Interviewer: The target is ADP-ribose pyrophosphatase, with this sequence: MTIKDTPEEWEIRGTETPFVGNKTSVRTDEVVMPDGSVVRRDYQVHPGSVAVLALDDEDRVLLIRQYRHPVRQKLWEIPAGLLDVPGENPLHAAQRELYEEAHVKAEDWRVLTDVYTTPGGCDEAIRIFLARGLSEAQEERFEVEDEEADMEHARVPVASLVQGVLAGELHNNCLVVGVLSLVAARASGGLDGLRAAEAEWPARPFEA

The starting minibinder is: GEEKKEFLEFLDENPKVKKVVKKHSKLVKKAIDDGNDKDVKYFEEIVIDLLKDNGFESEDDMYEVIEEFQ

Co-folded model of the target and the binder:
């Protein structure tokens, strides 16, 4: 018996974009339901993202902390970036984002997990990588902007992160899913079975 | 070379790609000025990988673009 998600597209009779903002848009599709009725489905259009669970040799995860205005909180997160640079391979985007946000390079990359963040209202898909074999770049003269000007960094043991997740103290989706997926992978036969860094991405946004 | 003009036209048409290329080309220059050979190679590879991801092949022309944006 196999439980897996499958691609499918019901008939769309019309599409419009009722909101176009500076960095986001809302699309409305008129979708034909199985009973023949036509319903409107509004959703935020998202380019997709990559995130990096960077694990060092002391079993610590590299975290960043930044202000997230929509939730009015400073969140501890793993490094992440949008797939909004045309053509860029997701692995290369993840490597670039890890360096830009944390000044760290990694030698070993695997796909840890793929998720949709809020499929009822947004088409965002995220691929979370496991990155190991870390090395720090020398101090860089990076110009930082916006929320990154207040960014903090930490390296935190996996066990502490698990406790923080279970205690309801950590809320970033990539961090929560990434840490729990790491623990599950270890319990399921170790990290050698994780997919290769350039494995197919069945959950990648439908935009081609 | 033959691809350089195509690269520059592509970058003009794709501002987000150009932003990454320009930022990291400037980081190549800073790394050269600092004598940090590992970072030179790292930033060059970011630009080269992005251009190859977009279907370009000539590394010699990619290095010329990196120099142009420094």

Every structure and binding outcome here is computed, with no measurement behind it.

Tighter or looser binding after I46P in the binder?

Designer: Tighter, by prediction, so this becomes the current lead. In helix 3, the isoleucine rests against target R96, whereas proline meets target H92. Elsewhere, binder L27 gains contact with target Y99 as binder Y42 loses it, so the benefit may come from a wider resettling of the interface.

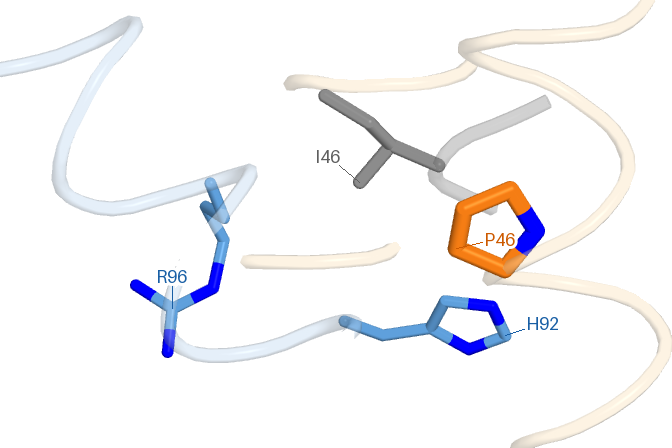
I46P beside target H92 and R96, with the old side chain gray, the new one orange and target residues blue. The close-ups each come from a single predicted structure, whose polar contacts are dashed; the text follows the consensus of the predictions, so the two can differ.

Interviewer: What happens to binding if we go with D39A?

Designer: Predicted binding gets much weaker. Binder D39, in helix 3, forms a salt bridge with target K105, which alanine cannot do. The variant has no reliable placement on the target, suggesting that this charge pair helps anchor it.

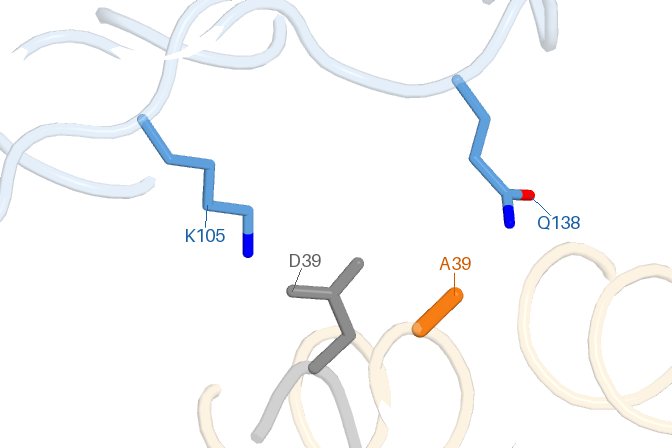
D39A with target K105 and Q138.

Interviewer: True or false: D39K weakens binding.

Designer: True, it is predicted to weaken. The bridge to target K105 goes, the new lysine only grazes target Q138, and the binder shifts. Both replacements remove the negative charge, which probably matters, though the contacts don't explain why alanine fares worse.

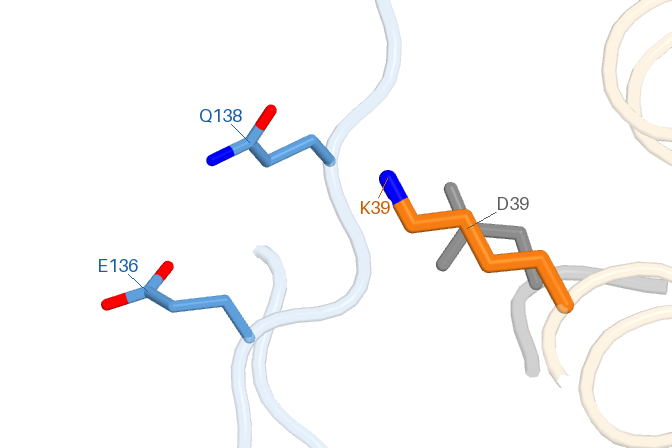
D39K with target E136 and Q138, the old binder overlaid on the new pose.

Interviewer: After K16V, does binding go down?

Designer: Yes, predicted binding drops sharply. Binder K16, in helix 2, lies against target D84 and forms a salt bridge with it. Valine has neither the reach nor the charge, which may be why no dependable binding arrangement emerges.

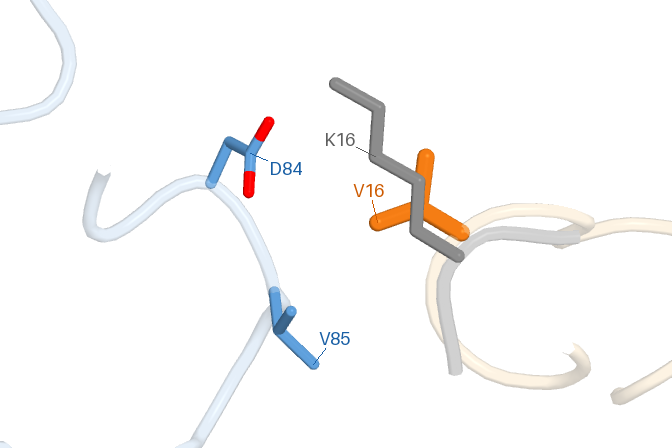
K16V with target D84 and V85.

Interviewer: Tighter or looser after D49S?

Designer: Tighter in the prediction, and the substitution is kept. The helix 3 aspartate leans on target H92, while serine just brushes target G87, N89 and H92. Binder K30 also gains contact with target E139. A small, neutral side chain may sit more easily beside the target's acidic loop around E88.

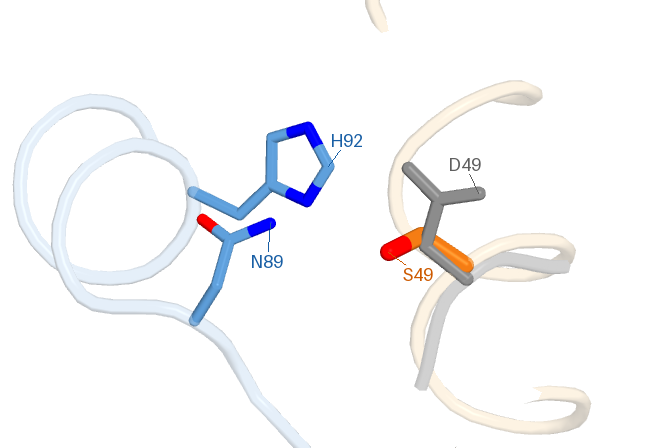
D49S with target N89 and H92.

Interviewer: What happens if we go with L50E?

Designer: Computed binding gets far weaker, and the binder's placement becomes uncertain. Its L50, in helix 3, nestles against target G87 and E88. Glutamate likely fails by putting a negative charge beside that acidic residue in place of a hydrophobic surface.

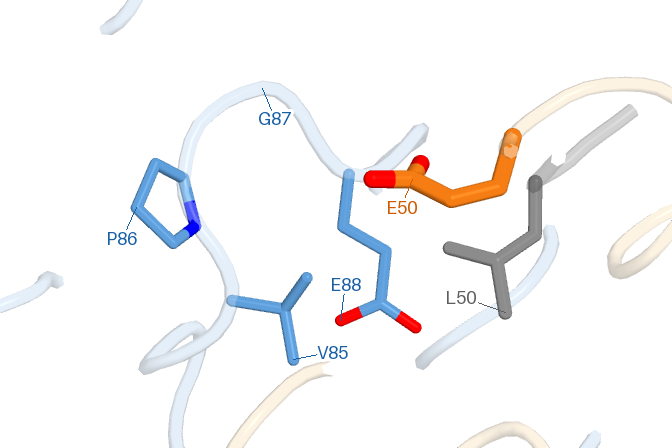
L50E with target V85, P86, G87 and E88.

Interviewer: True or false: K16R with V17I weakens binding.

Designer: True, as modelled. In helix 2, arginine trades the lysine's salt bridge with target D84 for a hydrogen bond to its backbone. Isoleucine touches target P86 just as valine does. The lost bridge is a plausible cause, but neither substitution appears alone.

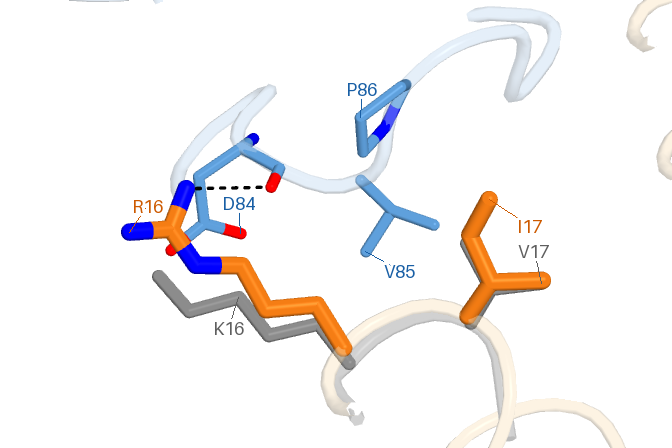
K16R and V17I with target D84, V85 and P86.

Interviewer: After L27F with P46F, does binding go down?

Designer: Yes, it is predicted to fall a long way. Binder L27, in helix 2, contacts target Y99, and binder P46 contacts target H92. With both phenylalanines, no convincing complex forms. The rings may be too bulky, though the blame can't be divided.

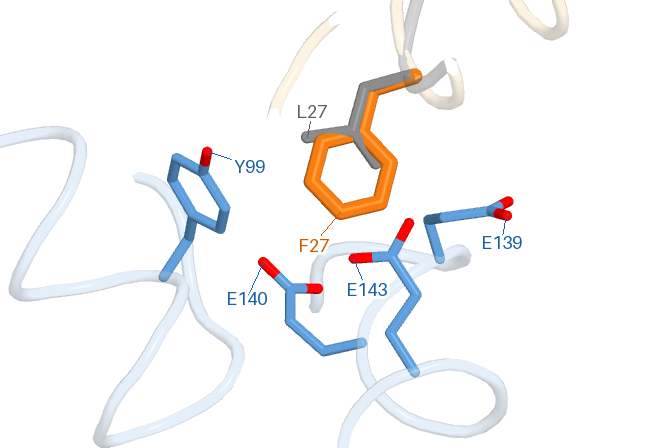
L27F with target Y99, E139, E140 and E143, the variant overlaid on the earlier design's pose.

Interviewer: Tighter or looser after D53G?

Designer: Predicted binding is tighter, and glycine joins the current lead. The helix 3 aspartate presses on target G87, which glycine scarcely reaches, and binder S49 gains a hydrogen bond to target H92. Removing bulk and charge may let the helix settle beside that loop.

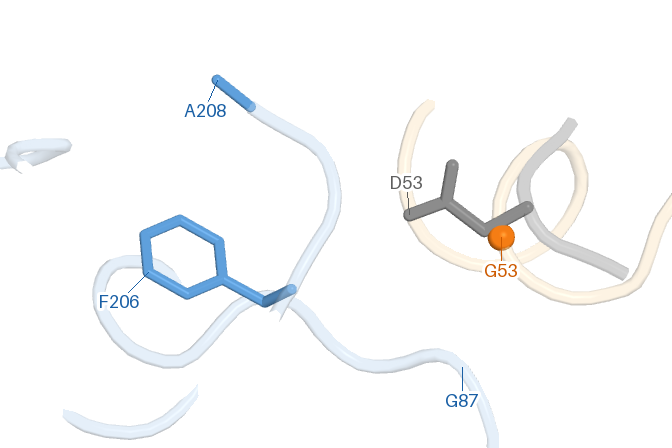
D53G with target G87, F206 and A208.

Interviewer: What happens with D34K?

Designer: Nothing really; predicted binding is roughly unchanged, so the aspartate stays. It skims target Q138 from helix 2, and lysine finds no lasting partner. Charge seems to matter little at this edge.

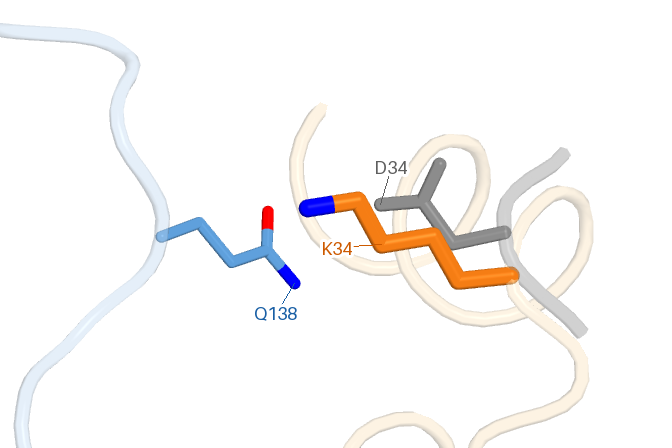
D34K with target Q138.

Interviewer: True or false: F69Y weakens binding.

Designer: False; computed binding barely shifts, and the substitution isn't kept. Neither ring at this helix 4 position stays in contact with the target, so the added hydroxyl presumably has nothing to engage.

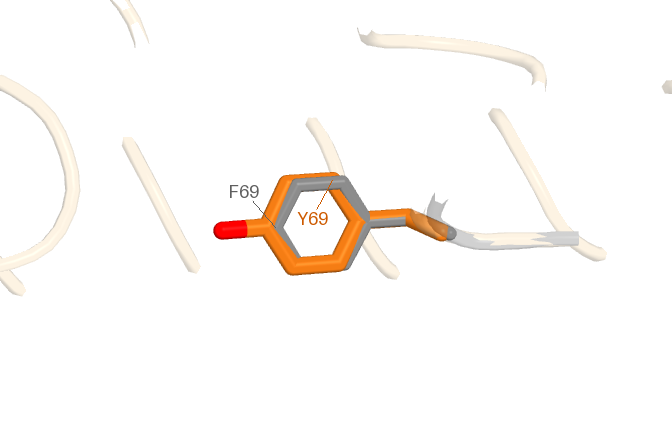
F69Y, with no target residue near enough to draw.

Interviewer: After K30I, does binding go down?

Designer: No, it stays level in the prediction, and the current lead stands. Its helix 2 lysine has no persistent target contact, and isoleucine only brushes target R141, apparently too lightly to help.

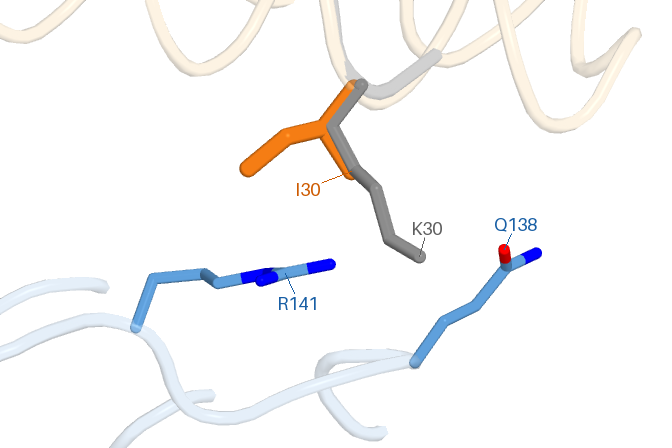
K30I with target Q138 and R141.

Interviewer: Tighter or looser after D34T with F43L?

Designer: Much looser, by prediction. Threonine gives up a faint contact with target Q138. Binder F43, in helix 3, spans target Y99 and K105, while leucine reaches only Y99. Since position 34 tolerates lysine, losing the broad aromatic ring is the likelier cause, though this round doesn't isolate it.

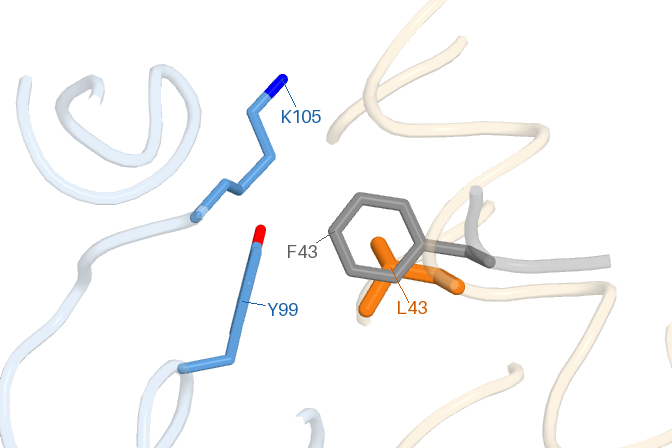
F43L with target Y99 and K105.

Interviewer: What happens if we go with V20Y?

Designer: Modelled binding gets far weaker. The helix 2 valine fits against target V85 and R96. Tyrosine keeps both and adds a hydrogen bond to target E88, but binder K16 and H24 lose packing, and binder S49 loses its bond to target H92. The larger ring probably disturbs its neighbours' fit.

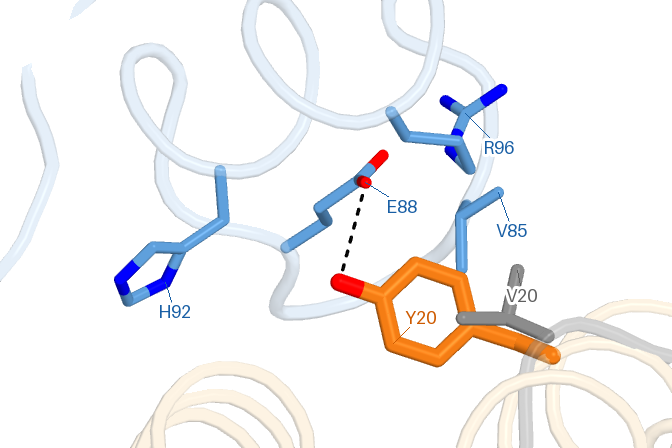
V20Y with target V85, E88, H92 and R96.

Interviewer: True or false: F7I with K23E weakens binding.

Designer: False, predicted binding strengthens, and both enter the current lead. Position 7, in helix 1, has no stable target contact either way. In helix 2, glutamate lies against target F142 as lysine does, but brings a like charge near target E100. These contacts don't explain the gain, and neither substitution can take sole credit.

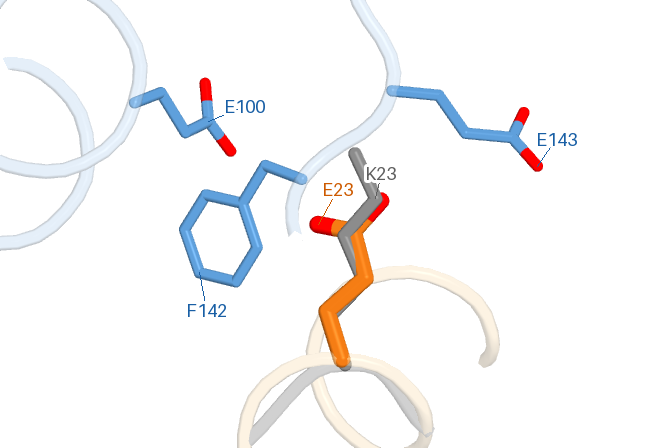
K23E with target E100, F142 and E143.

Interviewer: After Y42F, does binding go down?

Designer: Yes, it is predicted to go down. Binder Y42, in helix 3, touches target Q95 and K105 and hydrogen-bonds to the backbone of target A106. Phenylalanine keeps only the K105 contact, and binder D39 and F43 stop packing against that lysine. The hydroxyl seems to hold this patch together.

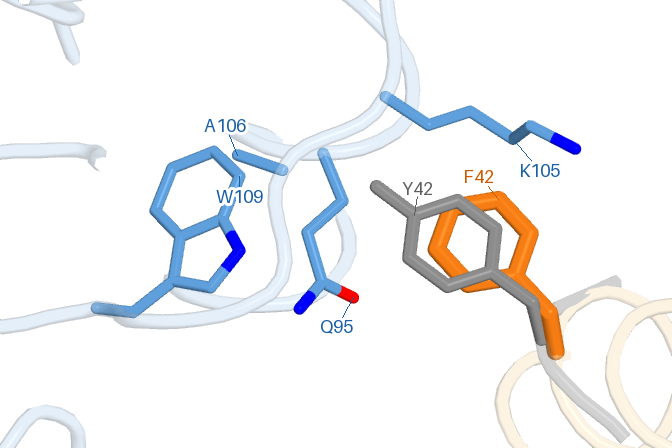
Y42F with target Q95, K105, A106 and W109.

Interviewer: Tighter or looser after K19R with Y42N?

Designer: Looser, as computed. Binder K19, in helix 2, grazes target E145; arginine instead forms a salt bridge with target E100, though near the target's positive R96. Asparagine loses all the tyrosine's contacts, and binder F43 comes away from target Y99 and K105. Those losses probably outweigh the new bridge.

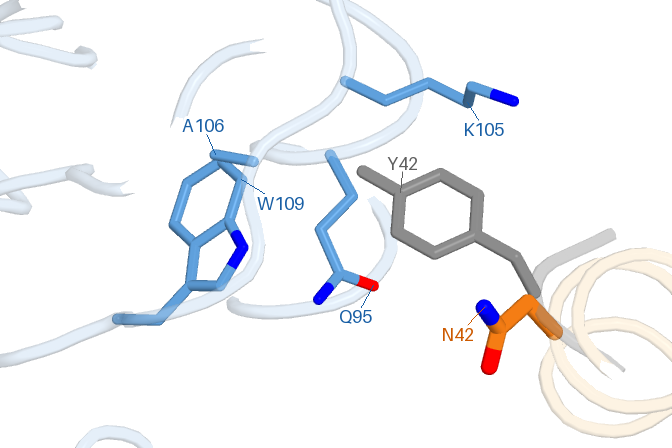
Y42N with target Q95, K105, A106 and W109.

Interviewer: What happens with Y42F and P46I together?

Designer: Predicted binding gets much weaker. Phenylalanine touches target Q95 and K105 but lacks the bond to target A106, and isoleucine loses the proline's contact with target H92. Y42F alone costs less, which suggests that the proline makes its own contribution.

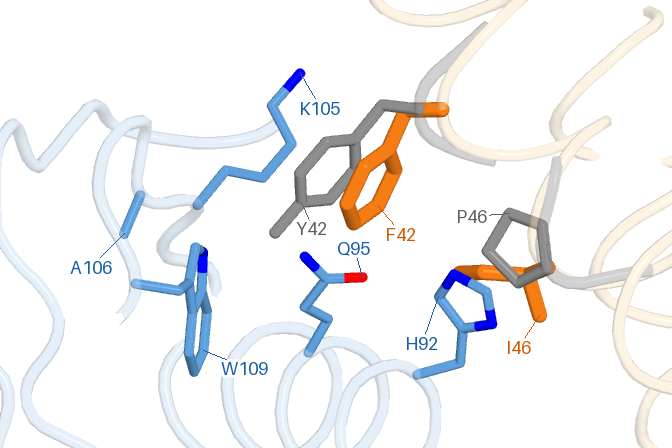
Y42F and P46I with target H92, Q95, K105, A106 and W109.

Interviewer: Which design ranks best overall?

Designer: The one carrying F7I, K23E, I46P, D49S and D53G. It is predicted to bind far better than the start, and its interface is modelled with confidence. Its sequence is: GEEKKEILEFLDENPKVKKVVKEHSKLVKKAIDDGNDKDVKYFEEPVISLLKGNGFESEDDMYEVIEEFQ

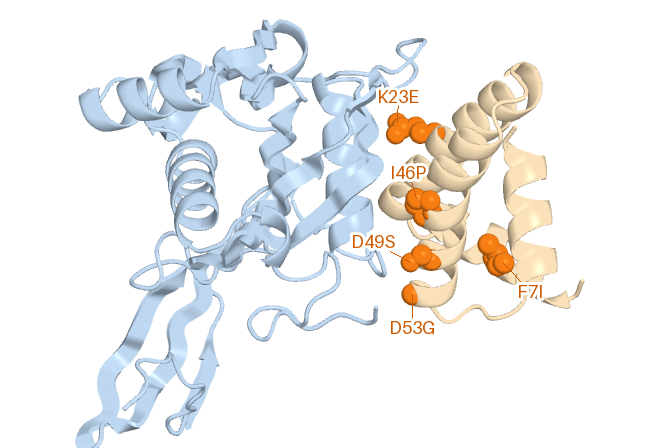
The final complex, with the target pale blue, the binder pale orange and side chains that differ from the start as orange spheres.

Interviewer: What does this target want from a binder?

Designer: The predictions favor an interface built on binder helices 2 and 3, with two charge pairs: lysine at 16 for target D84, and aspartate at 39 for target K105. They favor tyrosine at 42, bonding to the backbone of target A106, and probably phenylalanine at 43, across target Y99 and K105.

Modest hydrophobic side chains fill out the modelled interface: valine at 20 against target V85 and R96, leucine at 27 against target Y99 and F142, and leucine at 50 along the target's V85 to E88 loop. Near target H92 and G87, compact, uncharged residues rank best, with proline at 46, serine at 49 and glycine at 53. The single substitutions at binder positions 30, 34 and 69 make little difference.

The predictions argue against breaking either charge pair, removing the hydroxyl at 42, putting an acid at 50, or adding large rings at 20 or at 27 and 46 together.